The target is a cupin type-2 domain-containing protein.

Target sequence: MSQTTSVPEILSSFTEKWSPRLIASVNDHHVKVAKIDGSFIWHAHPDSEELFYLLSGKLTMEIQGEEPVVMKEGDMYVVPKGVTHKPVAENAVIMMVEREGTVNTGDQTDSERTKQVKDVRGDL

Starting minibinder: SLLGRLDALLALGEKYKQSKLVKNAMEEVEDVMADHDKASKAKDPKLPYGNPAVQQQIVDLLKALEGVLKNVIATAKAKLAARAQ

Backbone model:
């Protein structure tokens, strides 16, 4: 019998920024949570979309050649395939849905910002 | 004391290290301690954790480790209670 996943309890277990935790799978998609603050890098995912859901704080998605997407708590935004974007956060907590195997830095293959996801599925 | 809390929580964490959440929390503490130890030896050997900001970071991390251990232990007890019924 499956147990529920406690997102608040997982979030309380770490302080690292830009270090996603993999908390669930839905088919070939991963559900991740992360704490983010400050600017990430410009990047794109050529063959996949990314869903961002803002749990708390402030997140602005800078979009290359477009007006920024300013997110409030409870907002959801899906970054289209191949769209170059840069997340900019003020003490934000996010949930993400993306295809398994998605690397946080996407098309930026030699970035020091690349972070291995921490798989915590099934813990809480 | 900070060192006493550190020892106790890491020892308890070792018993529950099969939990990835506990393992990750312990690693975060250990990584900060390693960075702090290098900085302390370079600047002031009398302050094992160096500046107060790093000490507060360690306190916050120990609080996170304590919280996850509490949750993991409570979950294990609930599972055992349910199996006994």
């Amino acid at each position: 019998m499956s147990q529920t996943t406690s997102v608040p309890e997982i979030l309380s277990s770490f302080t690292e920024k830009w270090s996603p935790r993999l908390i669930a799978s839905v088919n070939d998609h991963h559900v991740k949570v992360a704490k983010i603050d400050g600017s990430f890098i410009w990047h794109a995912h050529p063959d996949s979309e990314e869903l961002f859901y803002l749990l708390s704080g402030k997140l602005t998605m800078e979009i290359q050649g477009e007006e920024p997407v300013v997110m409030k708590e409870g907002d959801m935004y899906v970054v289209p395939k191949g769209v170059t974007h840069k997340p900019v956060a003020e003490n934000a907590v996010i949930m993400m849905v993306e295809r398994e195997g998605t690397v946080n830095t996407g098309d930026q293959t030699d970035s020091e910002r690349t972070k291995q996801v921490k798989d915590v599925r099934g813990d809480l | 004391s900070l060192l006493g809390r550190l020892d106790a929580l890491l020892a308890l964490g070792e018993k529950y290290k099969q939990s990835k959440l506990v393992k990750n929390a312990m690693e975060e503490v250990e990584d900060v301690m390693a960075d702090h130890d290098k900085a302390s030896k370079a600047k002031d050997p009398k302050l094992p954790y160096g500046n107060p900001a790093v000490q507060q970071q360690i306190v916050d991390l120990l609080k996170a480790l304590e919280g996850v251990l509490k949750n993991v232990i409570a979950t294990a007890k609930a599972k055992l209670a349910a199996r006994a019924q």

Every structure and binding change here comes from computer prediction, not lab measurement.

## Trial 1: Ser40Glu, Gln57Glu, Asn71Gly

The binder's Asn71, in helix 3, rests against the target's Glu9 and Leu124, while Ser40 and Gln57 make no lasting contact. Together, the substitutions seem to hurt predicted binding badly. The variant has no reliable placement, so contacts cannot say whether the added negative charge or the flexible glycine is responsible.

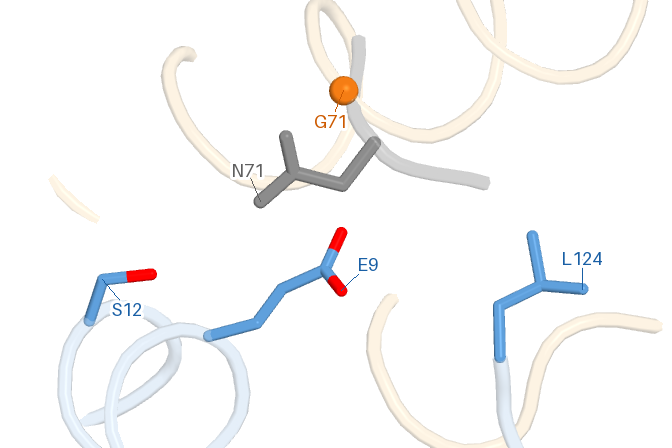
Asn71Gly, with the old side chain gray, the new residue orange, and target Glu9, Ser12 and Leu124 blue. Here and below, any dashes link polar atoms that lie close in one sampled model; the description keeps to bonds found in a majority of the models.

## Trial 2: Lys20Tyr, Leu21Met, Ala64Ile

In binder helix 2, Lys20 and Leu21 touch target Val120 and hydrogen-bond to Asp123 through their backbones. Leu21 also meets target Ile10 and Leu124, and Ala64, in helix 3, meets Ser13. With these substitutions, the binder is predicted to hold the target far less firmly. No dependable complex emerges, perhaps because the new shapes fit poorly.

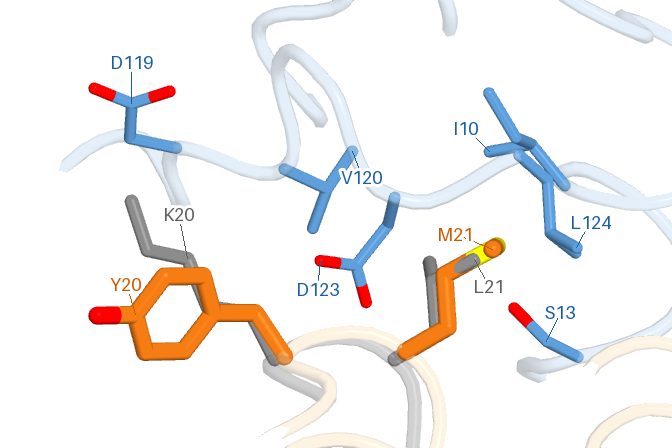
Leu21Met and Lys20Tyr, overlaid on the earlier pose, near target Ile10, Val120 and Asp123.

## Trial 3: Asn24Tyr

Asn24, in binder helix 2, leans on target Lys118. For the Asn24Tyr variant, the modelled interface binds better. Tyrosine keeps that contact and reaches target Val120, which binder Lys20 releases. Its broad ring probably covers the valine and the lysine's hydrocarbon stem better than a small amide can. This becomes the running best.

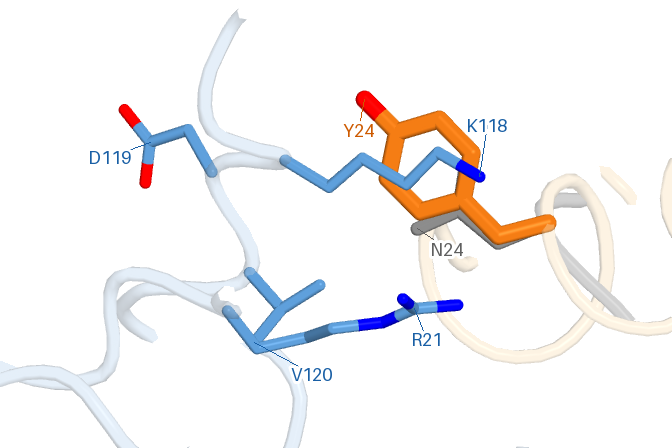
Asn24Tyr beside target Lys118 and Val120.

## Trial 4: Ser19Arg, Lys20Met, Glu28Tyr

The binder's loop residue Ser19 and the Lys20 backbone hydrogen-bond to target Asp123. Glu28, in helix 2, bonds to the target's Thr15 side chain and the backbone of Thr15 and Glu16. The new complex is predicted to bind much less tightly than the running best. Its arrangement is uncertain, but tyrosine may be unable to reproduce glutamate's hydrogen bonds.

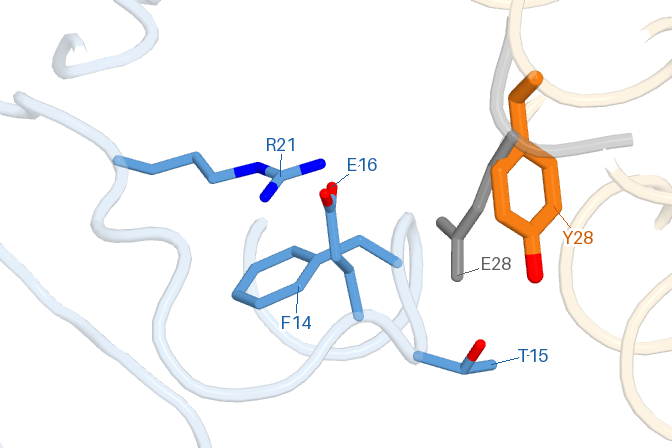
Glu28Tyr, overlaid on the earlier pose, near target Thr15 and Glu16.

## Trial 5: Lys20Arg

Binder Lys20 holds target Asp123 through its backbone alone. Lys20Arg leaves the binder's predicted potency about the same. Arginine keeps that bond and adds salt bridges to target Asp119 and Asp123, hydrogen bonds to the target backbone, and contact with Val120. The cost of shedding water and immobilizing a long side chain may cancel these gains. Lysine stays.

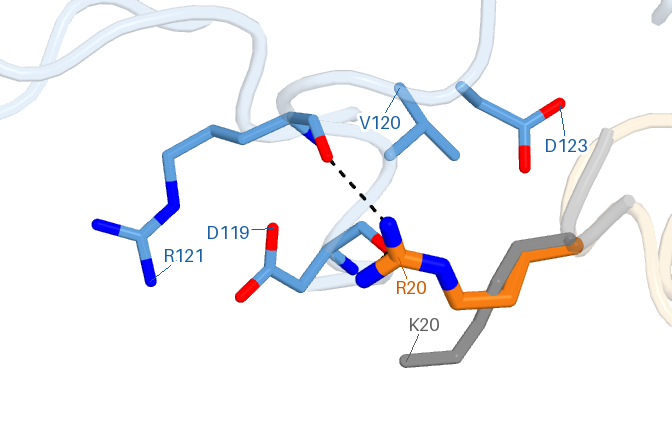
Lys20Arg among target Asp119, Val120, Arg121 and Asp123.

## Trial 6: Tyr24Asn, Ala25Ser, Lys79Tyr

Binder Tyr24 covers target Lys118 and Val120, while Ala25 and Lys79 only graze target Ser13 and Gln3, respectively. This set appears to damage computed binding severely, and no clear pose results. Undoing the helpful tyrosine likely contributes, though the other substitutions may too.

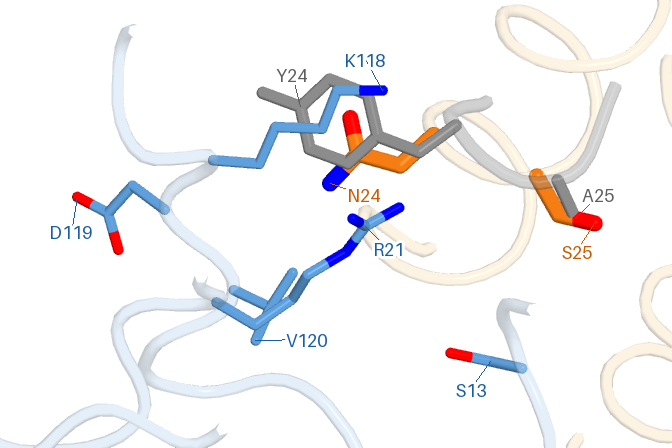
Tyr24Asn and Ala25Ser near target Ser13, Lys118 and Val120.

## Trial 7: Glu28Asn, Ala64Gln, Asn71Arg

Binder Glu28 bonds to target Thr15 and Glu16, Ala64 touches target Ser13, and Asn71 meets target Glu9 and Leu124. With all three replaced, the binder is expected to hold the target more firmly, and becomes the running best.

The pose shifts. Asn28 still hydrogen-bonds to target Thr15 and Glu16, though not to their backbone, Gln64 lies against Thr15, and Arg71 bonds to the backbone of target Ser12. Binder Lys20 gains contacts as Leu21 leaves target Asp123 and Leu124. Longer reach from helix 3 could help, as could less repulsion from Glu16, but neither effect is isolated.

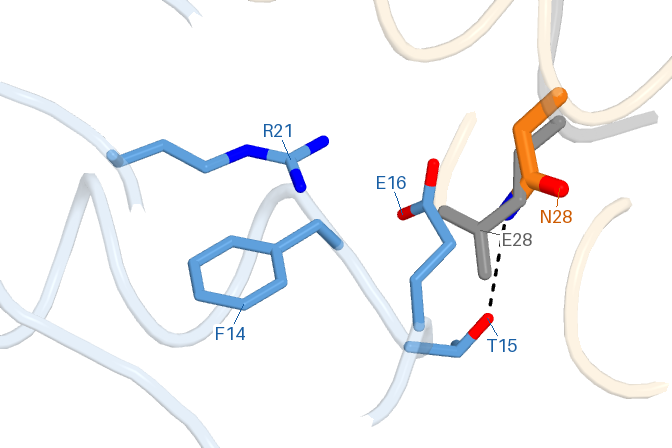
Glu28Asn beside target Thr15 and Glu16.

## Trial 8: Asn28Glu, Asp37Glu, Leu47Ser

Binder Asn28 hydrogen-bonds to target Thr15 and Glu16, while Asp37 in helix 2 and Leu47 in a loop have no regular target partner. This variant's interface is predicted to bind better, and all three substitutions carry forward.

Glu28 recovers its bonds to the target backbone, and binder Leu61 settles against Thr15. A carboxylate is a good acceptor for backbone NH groups, which may outweigh having binder Glu28 and Asp31 near the negative target Glu16. The other two substitutions could contribute indirectly.

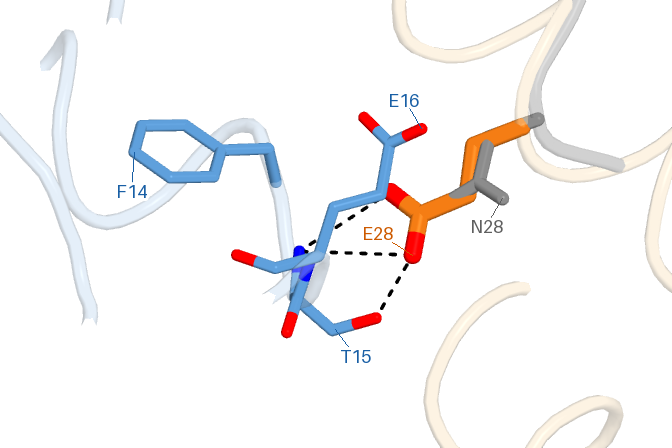
Asn28Glu beside target Phe14, Thr15 and Glu16.

## Trial 9: Gln18Ser, Lys20Ser, Leu21Pro

Binder Gln18 brushes the end of the target chain, Lys20 engages target Val120, Arg121 and Asp123, and Leu21 nestles among target Glu9, Ile10, Ser13 and Val120. The modelled complex binds far less tightly than the running best.

In a shifted pose, Pro21 touches target Val120, Asp123 and Leu124 but leaves Glu9, Ile10 and Ser13. Binder Ser20 and Gln64 gain hydrogen bonds, while Glu28 loses one to target Thr15. Proline plausibly lacks the reach to bridge both target segments.

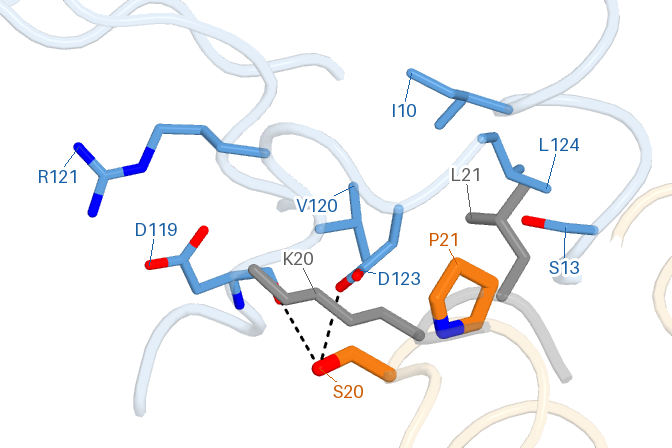
Leu21Pro and Lys20Ser near target Ile10, Val120 and Asp123.

## Trial 10: Glu28Leu, Val68Leu, Lys79Met

Binder Glu28 grips the target's Thr15–Glu16 loop. In helix 3, Val68 touches target Ser13, and Lys79 now forms a salt bridge with target Glu9 and bonds to the Leu124 backbone. The substitutions render the binder much less potent in the prediction, with no trustworthy pose. Nonpolar side chains at 28 and 79 cannot make those polar bonds, a likely cost.

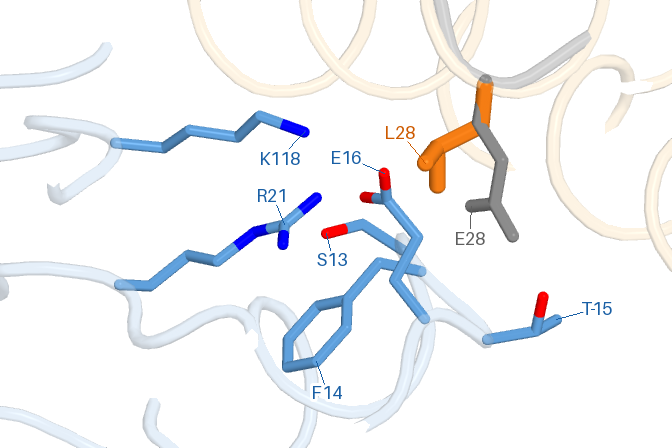
Glu28Leu, overlaid on the earlier pose, near target Thr15 and Glu16.

## Trial 11: Ser19Tyr, Glu28His, Arg71Ser

Binder Ser19 touches target Leu124, Glu28 holds the Thr15–Glu16 loop, and Arg71 bonds to the backbone of target Ser12. The combination seems to hurt predicted binding greatly. The binder's position is unresolved, though histidine may be a poor stand-in for a carboxylate.

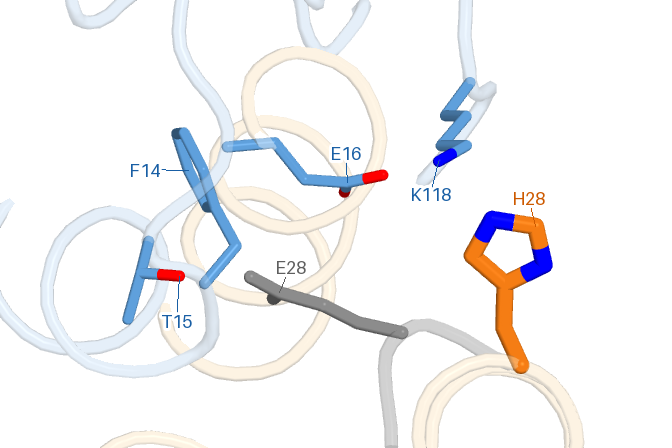
Glu28His, overlaid on the earlier pose, near target Thr15 and Glu16.

## Trial 12: Glu28Asn, Gln64Ser, Leu65Tyr

All three binder residues meet target Thr15: Glu28 through hydrogen bonds, Gln64 through packing, and Leu65 only faintly. With these substitutions, the binder's computed hold is much weaker.

Tyr65 hydrogen-bonds to target Thr15 and Glu16, but Asn28 merely rests on Glu16, Ser64 hardly reaches Thr15, and binder Leu61 loses it. Asn28 was part of an improvement in trial 7, so its effect probably depends on its neighbours.

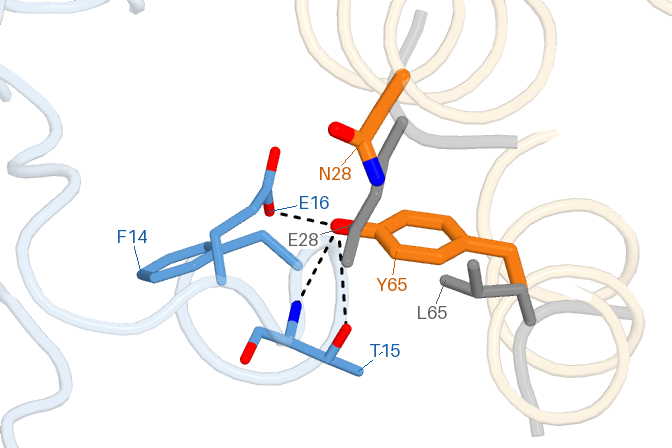
Glu28Asn and Leu65Tyr around target Thr15 and Glu16.

## Trial 13: Ser19Asn, Leu21Gln, Arg83Trp

Binder Ser19 and Arg83 both touch target Leu124, and Leu21 spans target Ile10 and Val120. For this variant, the predicted interface binds far worse.

Asn19 moves to target Asp123, Trp83 finds no stable partner, and binder Lys20 and Glu28 lose hydrogen bonding as Gln64 gains some. Gln21 still touches Ile10 and Val120, where a polar amide is probably less welcome than leucine.

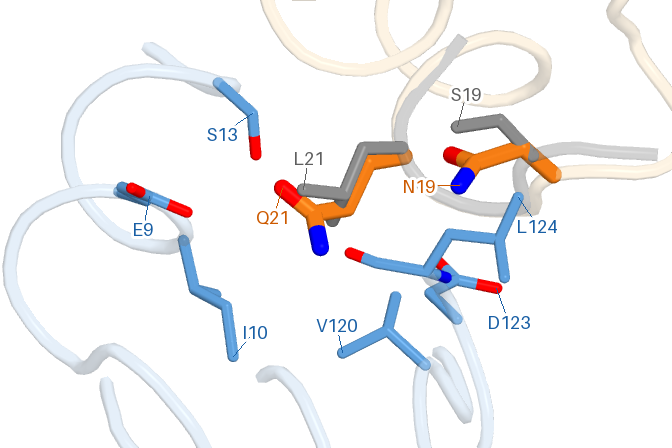
Leu21Gln and Ser19Asn near target Ile10, Val120 and Asp123.

## Trial 14: Arg71Gly

Binder Arg71 hydrogen-bonds to the backbone of target Ser12. The Arg71Gly complex is predicted to bind about as tightly as the running best. Glycine makes no lasting contact, suggesting that the bond adds little. It also cautions against blaming glycine alone for trial 1, although the surrounding sequence differs. Arginine stays.

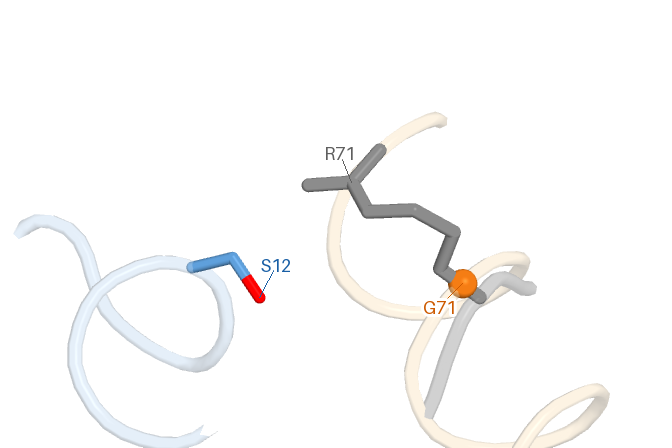
Arg71Gly beside target Ser12.

## Trial 15: Pro48Tyr, Arg71Lys, Thr75Ser

Pro48 sits in a binder loop without a target partner, Arg71 bonds to target Ser12, and Thr75 skims target Glu9. These substitutions sharply reduce the binder's expected potency.

The pose shifts, with Lys71 contacting target Glu9 and Ser12, and Ser75 grazing Leu124. Binder Ser19 and Lys20 lose contacts while Leu21 gains some. These exchanges do not explain so large a drop.

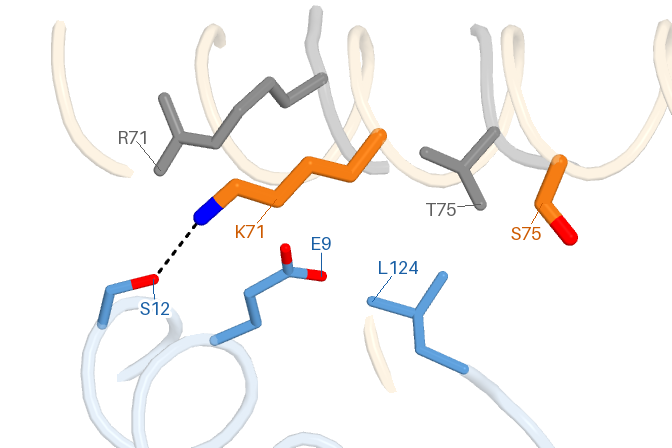
Arg71Lys and Thr75Ser near target Glu9, Ser12 and Leu124, with the old binder overlaid on the new pose.

## Trial 16: Leu21Arg, Ala25Gly, Leu61Ile

Binder Leu21 lies against target Ile10 and Val120, Ala25 brushes target Ser13, and Leu61 touches target Thr15. The set appears to weaken modelled binding substantially.

Arg21 forms a salt bridge with target Asp123 but abandons Ile10 and Val120. Gly25 loses contact, and Ile61 scarcely reaches Thr15. The new charge pair probably cannot repay the lost packing, and glycine may also loosen helix 2.

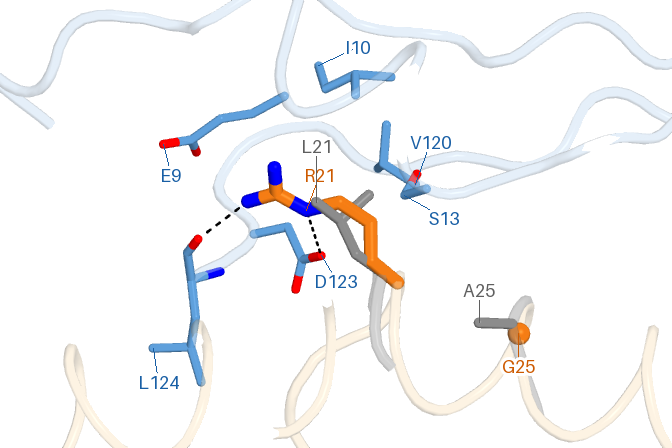
Leu21Arg and Ala25Gly near target Ile10, Ser13, Val120 and Asp123.

## What this target wants

The best design comes from trial 8 and is predicted to bind far better than the start. It carries Asn24Tyr, Asp37Glu, Leu47Ser, Ala64Gln and Asn71Arg.

Final sequence: SLLGRLDALLALGEKYKQSKLVKYAMEEVEDVMADHEKASKAKDPKSPYGNPAVQQQIVDLLKQLEGVLKRVIATAKAKLAARAQ

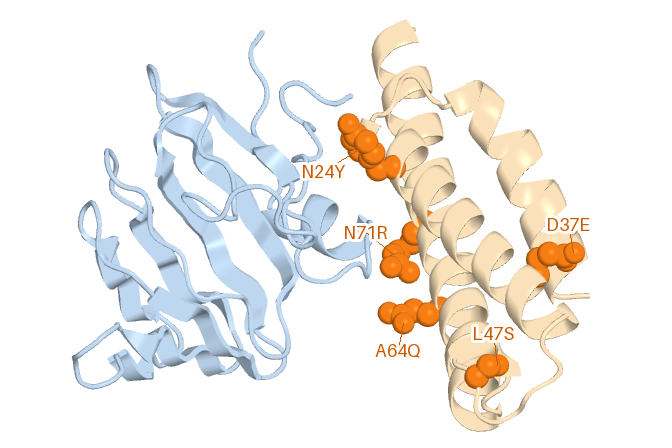
The final complex, with the target pale blue, the binder pale orange, and side chains that differ from the start as orange spheres.

The predictions favor an interface built around three residues of binder helix 2. Leucine at 21 bridges the target's nonpolar Ile10 and Val120. Tyrosine at 24 covers target Lys118 and Val120, and is the only improvement traced to a single substitution. Glutamate at 28 hydrogen-bonds to the target's Thr15–Glu16 loop despite the nearby like charge.

Helix 3 supports them, with Leu61 and Gln64 on target Thr15, Val68 and Val72 on target Ser13, positive Lys79 paired with target Glu9, and Leu80 and Arg83 on target Leu124. Extra polar contacts are not automatically useful: gaining them at binder position 20 or losing one at 71 changes predicted binding little.

The cautions are less certain, because they come from combined substitutions. The predictions disfavor proline or polar side chains at 21, aromatic or nonpolar ones at 28, and trading away snug packing for new hydrogen bonds or salt bridges.